Q: The target is anaerobic ribonucleoside-triphosphate reductase activating protein: MNILEVKNFDVVNGPGIRMSIWTAGCTNACKGCWSPHTWNPDQGQPLNEVMPDILKAVQNEHVEGISILGGDPFMGLMNSGDISILNLLNVLARYGKPIWVWTGYTFEQLVSKCEGDKFALEALSLIEVLVDGRFVESKKDMKLKWRGSSNQRVLDMAKSLVYGRPIVHVAYQ

The starting nanobody, numbered sequentially along its chain, is: QVQLQESGGGLVQAGGSLRLSCAASGSTISDYLAGWYRQAPGKQREFVAISTVLGTVYAGSVKGRFTISRDNAKNTVYLQMNSLEPEDTAVYYCNVREFTTRYWGQGTQVTVSA

A: All structures here, and whether each change helps or hurts binding, are computed predictions that no measurement has confirmed.

Q: What does L54T+T56L do in the binder's CDR2?

A: The pair is predicted to be severely damaging. Binder L54 lies against target V111, L121 and G164, while T56 has no consistent partner. The variant cannot be placed reliably on the target. Putting a small, polar threonine on that hydrophobic patch is a plausible cause, though the two substitutions are not separated.

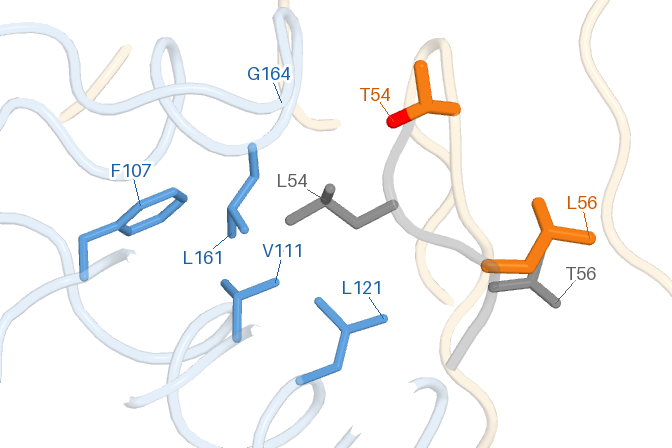
L54T+T56L near target V111, L121 and G164, with old side chains in gray, new ones in orange and target residues in blue. Only one of the repeated predictions is pictured each time, with dashes for its possible hydrogen bonds; only those that persist from model to model count as bonds in the text.

Q: What about R97Y, in CDR3?

A: It is predicted to be highly damaging. Binder R97 hydrogen-bonds to the backbone of target S125 and I127 and forms a salt bridge with E128. With tyrosine, no dependable binding arrangement emerges, probably because a neutral ring cannot replace arginine's charge and multiple hydrogen-bond donors.

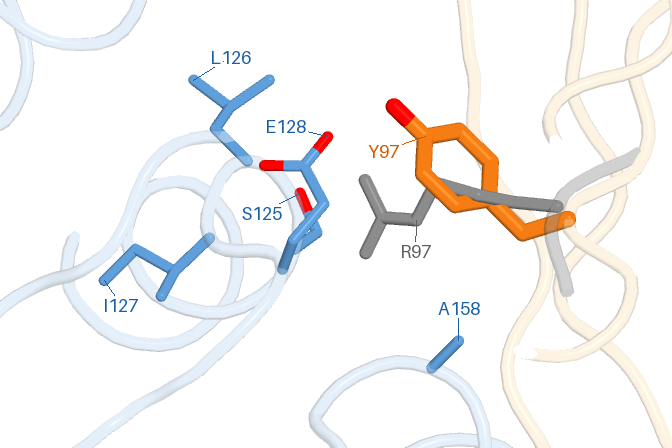
R97Y beside target S125, I127 and E128.

Q: How does D31A+V53F fare?

A: Heavy damage is predicted. In CDR1, binder D31 hydrogen-bonds to target Y163. In CDR2, V53 makes a backbone-to-backbone hydrogen bond with target L161 and rests against V162 and Y163. Alanine removes a polar group and phenylalanine adds bulk, and either could be why the modelled complex becomes uncertain.

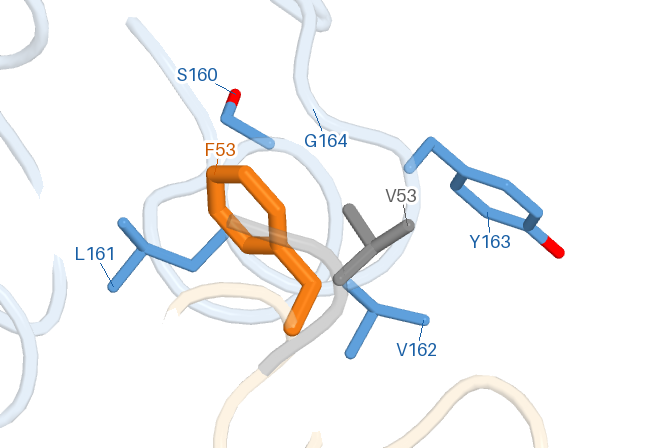
V53F with target L161, V162 and Y163.

Q: And L33F, in CDR1?

A: This is predicted to be very damaging. Binder L33 nestles against A158 and L161 on a target helix, and the phenylalanine variant finds no convincing fit. Both side chains are hydrophobic, so shape seems to matter here.

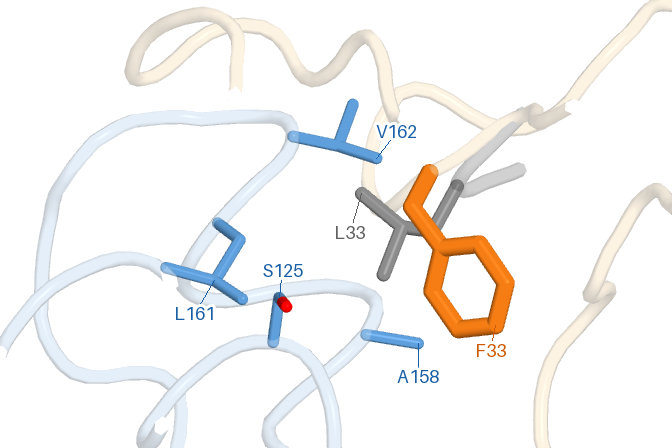
L33F next to target A158 and L161.

Q: What happens with T52M+T100K?

A: Together they are predicted to be strongly damaging. Binder T52 in CDR2 touches target L161, and binder T100 in CDR3 sits against target P98 and E128. Lysine might seem a good partner for that glutamate, but the variant has no trustworthy placement. Both replacements are longer, and neither can be singled out.

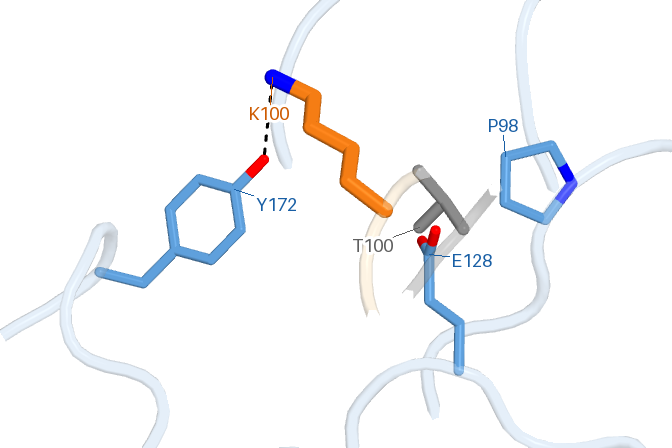
T100K near target P98, E128 and Y172.

Q: How about L33P+Y58E?

A: The prediction is damaging, though less so than in the earlier rounds. Binder L33 loses its defined seat on target A158 and L161 as the whole arrangement becomes unsure. Proline shortens the side chain and constrains the backbone. Binder Y58 has no regular target contact, but a new charge there may also contribute.

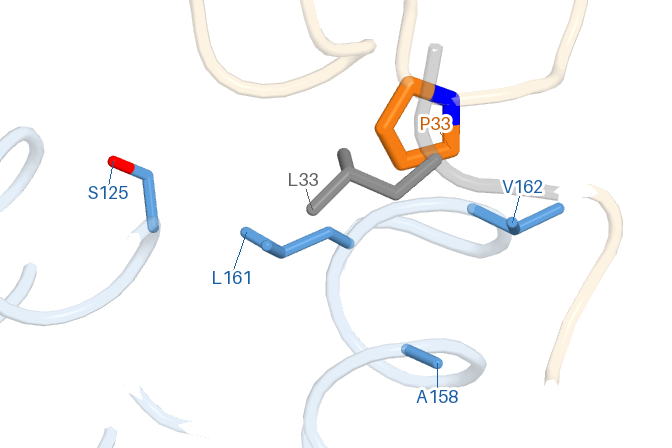
L33P beside target A158 and L161.

Q: What does T100E do?

A: It is predicted to be highly advantageous, and the variant becomes the incumbent. Binder E100 keeps threonine's contacts with target P98 and E128 and adds a hydrogen bond to target W100, on a strand. Glutamate's longer reach probably makes that bond possible, despite the acidic E128 nearby. Elsewhere, the binder's framework K63 no longer sits close to the similarly charged target K118.

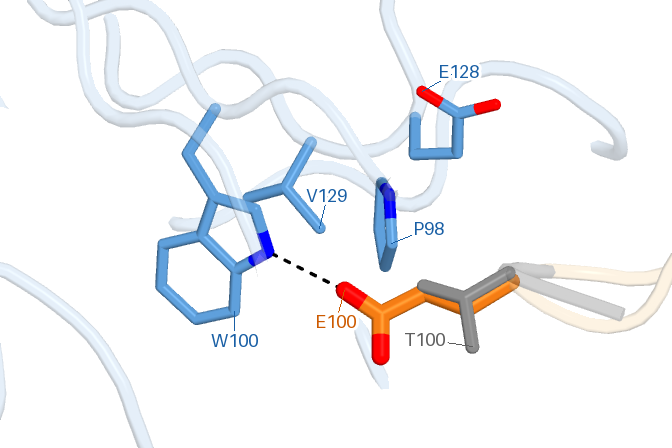
T100E among target P98, W100, E128 and V129.

Q: With E100 in place, what about D31L?

A: That is predicted to be severely damaging. Leucine is close to aspartate in size but cannot form the side-chain hydrogen bond from binder position 31 to target Y163, and the model settles on no clear complex. This suggests the polar group matters.

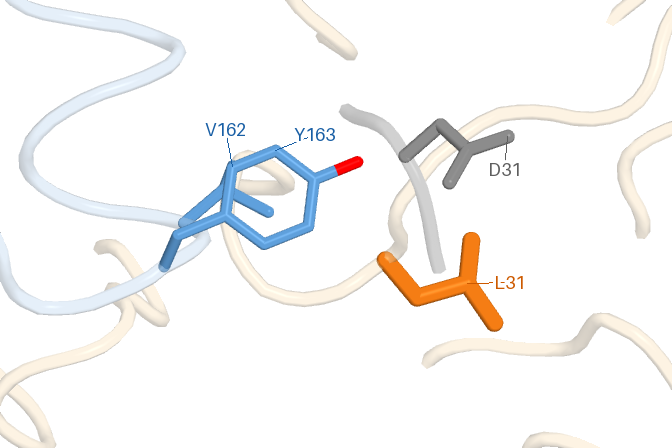
D31L next to target V162 and Y163.

Q: And T52V+V57L, both in CDR2?

A: The combination is predicted to be very damaging. Binder T52 meets target L161, and V57 lies on the helix carrying target L121 and E122. One substitution swaps a hydroxyl for a methyl and the other adds a carbon, yet the variant has no reliable orientation. The contacts do not explain so large an effect.

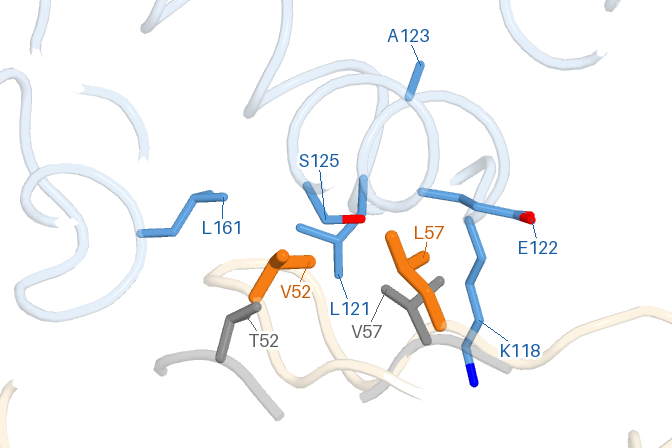
T52V+V57L near target L121, E122 and L161.

Q: What comes of V53K+F99A?

A: This pair is predicted to be advantageous and gives a new incumbent. Binder K53 retains the backbone hydrogen bond to target L161 and lies against Y163 and G164, where valine touched V162 and Y163. In CDR3, F99 covered target V129, D156 and H169, whereas A99 only grazes E128, D156, A158 and H169.

Binder E100 now presses against target W100 and V129, perhaps using space the ring vacates, while binder K63 is again near target K118. Neither substitution can take the credit alone.

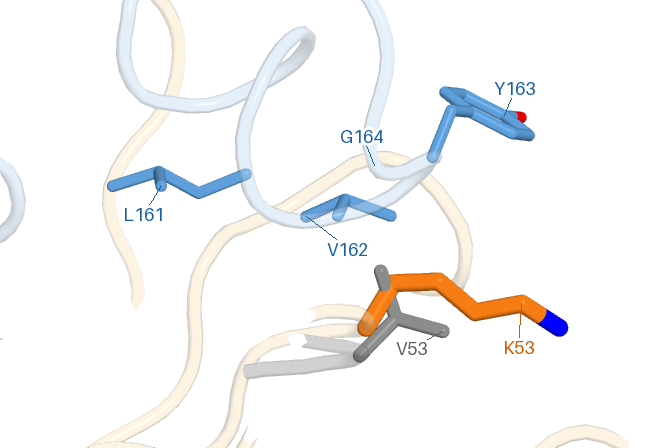
V53K with target L161, Y163 and G164.

Q: How does G55R+V57I do on that background?

A: It is predicted to be heavily damaging. Binder G55 just brushes target L121, and V57 rests on L121 and E122. With both enlarged, the binder cannot be positioned with confidence. CDR2 may be crowded against this helix, or may need glycine's flexibility.

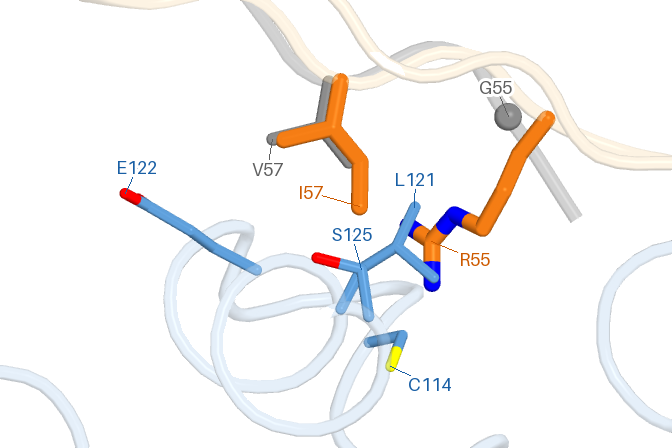
G55R+V57I beside target L121 and E122.

Q: What about D31F?

A: The substitution is predicted to be strongly damaging. In the incumbent, binder D31 lies against target Y163. A phenylalanine could in principle stack on that tyrosine, but no credible complex results. As with leucine, the position appears to disfavor a hydrophobic replacement.

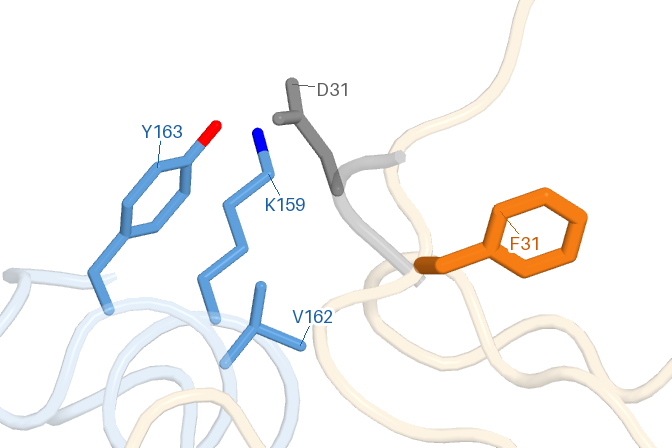
D31F near target K159, V162 and Y163.

Q: And G55I?

A: Alone, it is predicted to be highly damaging. Isoleucine might extend binder G55's faint contact with target L121, but the placement becomes unreliable. Glycine allows backbone angles that are difficult for other residues, so an inability to hold the CDR2 turn would fit both this round and the arginine variant.

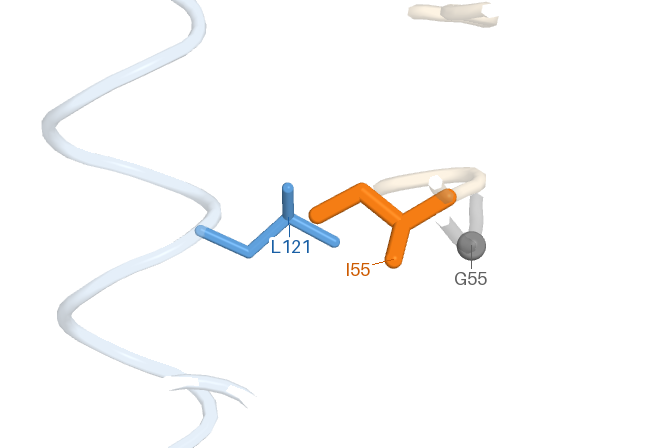
G55I beside target L121.

Q: What is the result of K53F+R102H?

A: The two together are predicted to be advantageous, and this design takes over as incumbent. Binder F53 keeps the backbone hydrogen bond to target L161 and the contact with G164, leaves Y163, and lays its ring against hydrophobic V111 and L161. In CDR3, H102 hydrogen-bonds to target E128, replacing arginine's salt bridge.

Binder D31 gains a backbone hydrogen bond to target K159, and framework Q44 meets target R94 and Y95. Three packing contacts go: binder D31 with Y163, T52 with L161, and L54 with V111. The ring's fit is an appealing explanation, but it is not isolated from R102H. Since F53 is acceptable here, D31A looks the likelier problem in D31A+V53F, although the background differs.

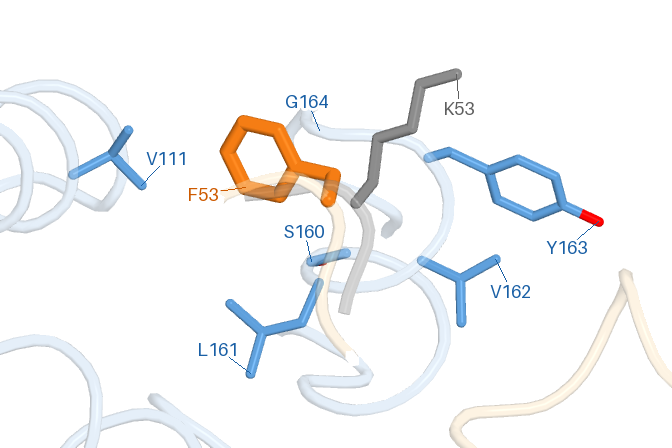
K53F among target V111, L161, Y163 and G164.

Q: What does F53V+E100T do, restoring two starting residues?

A: It is predicted to be severely damaging. Binder F53 covers target V111, L161 and G164. Binder E100 lies against target P98, W100 and V129 and hydrogen-bonds to W100 and H169. Shortening both leaves no well-defined complex. The starting design does adopt one with valine and threonine, so they may depend on its F99 or R102, both now replaced.

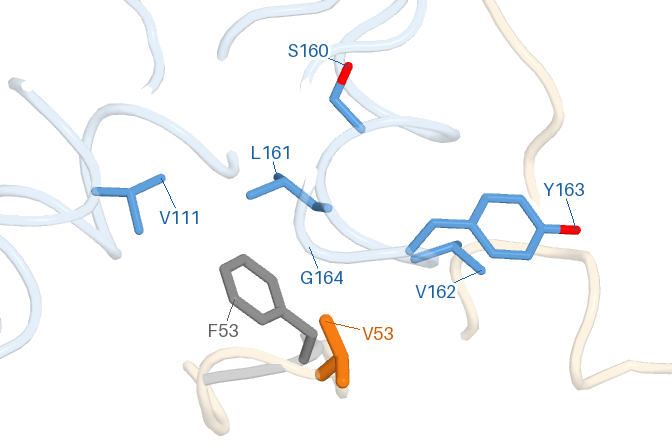
F53V with target V111, L161 and G164.

Q: How about S30G+Y32W, in CDR1?

A: The pair is predicted to be very damaging. Binder S30 only skims target V162, and G30 has no lasting contact. Binder Y32 lightly touches target K159 and V162, and W32 just V162. Farther away, binder A99 loses its packing and backbone hydrogen bond with target D156, while E100 gains contact with target E128. The local changes are small, so the cost may come indirectly, through a shift in CDR3.

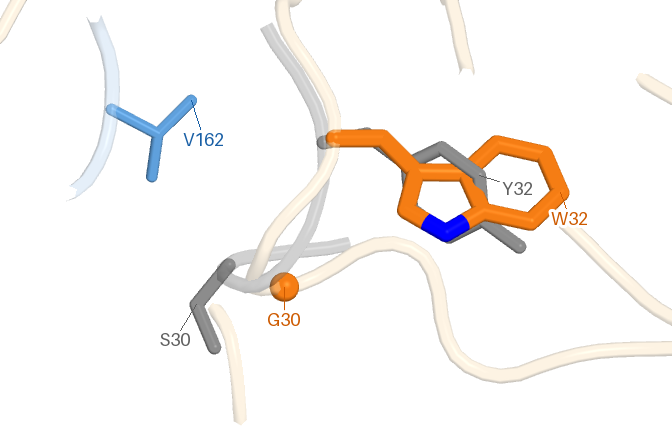
S30G+Y32W near target V162.

Q: And Y32V+E98A?

A: A strongly damaging effect is predicted. Binder E98 in CDR3 lies along target K159 and forms a salt bridge with it, both of which alanine gives up. Binder V32 keeps only a slight touch on target V162. The backbone hydrogen bonds from binder D31 to target K159 and from A99 to D156 also vanish, as does R97's contact with A158.

Binder R97 gains a salt bridge to target E128, and E100 packs against and hydrogen-bonds to target Y172, but these do not compensate. Losing the grip around K159 is a likely cause, though the blame cannot be divided between the substitutions.

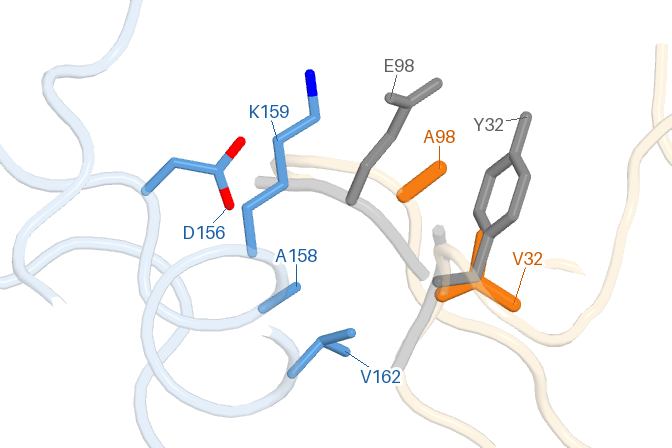
Y32V+E98A beside target D156, A158, K159 and V162.

Q: What does L54I do?

A: It is predicted to be damaging, by a clear but not large margin. Binder I54 keeps leucine's contact with target L121 and adds V111, and binder T52 regains target L161. However, binder F53 loses its packing on V111 and L161 and moves onto Y163. Isoleucine branches closer to the backbone and may displace the neighboring ring from a better position.

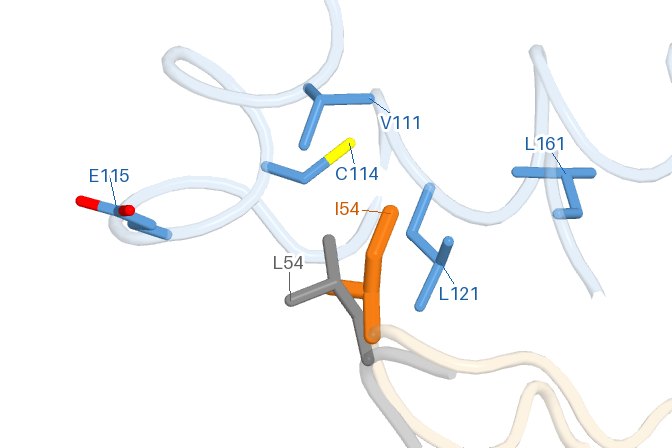
L54I near target V111, L121 and L161.

Q: Which design comes out best overall?

A: The incumbent from the K53F+R102H round, which carries V53F+F99A+T100E+R102H relative to the start. It is predicted to bind far better than the starting nanobody, and its interface is modelled with confidence.

Its sequence is: QVQLQESGGGLVQAGGSLRLSCAASGSTISDYLAGWYRQAPGKQREFVAISTFLGTVYAGSVKGRFTISRDNAKNTVYLQMNSLEPEDTAVYYCNVREAETHYWGQGTQVTVSA

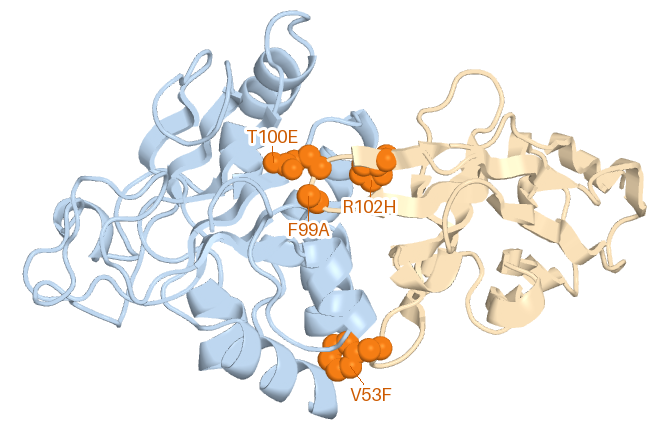
The whole final complex, with the target in pale blue, the binder in pale orange and side chains that differ from the start as orange spheres.

Q: What does this target want from a binder?

A: The predictions favor a closely fitted CDR2 on the hydrophobic surface around target V111, L121 and L161. Binder position 53 supplies a backbone hydrogen bond to L161, and in the best design a phenylalanine ring as well. Leucine is preferred to isoleucine at 54 and glycine suits 55, while every variant altering T52 or V57 fares worse, though always with a second substitution. In CDR1, the predictions favor leucine at 33 against target A158 and L161, and aspartate at 31 beside Y163.

From CDR3 they favor polar partners: binder R97 for the backbone of target S125 and I127, binder E98 for target K159, and binder E100 for target W100 and H169. Glutamate at 100 is the only gain traced to a single substitution. The small A99 against target D156 and H102 at target E128 each arrive in a successful pair. The framework adds binder Q44 and E46 at target R94, and F47 against target E122 and L126.

The predictions argue against hydrophobic residues at binder position 31, aromatic rings at 33 or 97, and bulk at 55. Even conservative changes in CDR2 call for caution, since a contact gained there can cost a neighbor its own.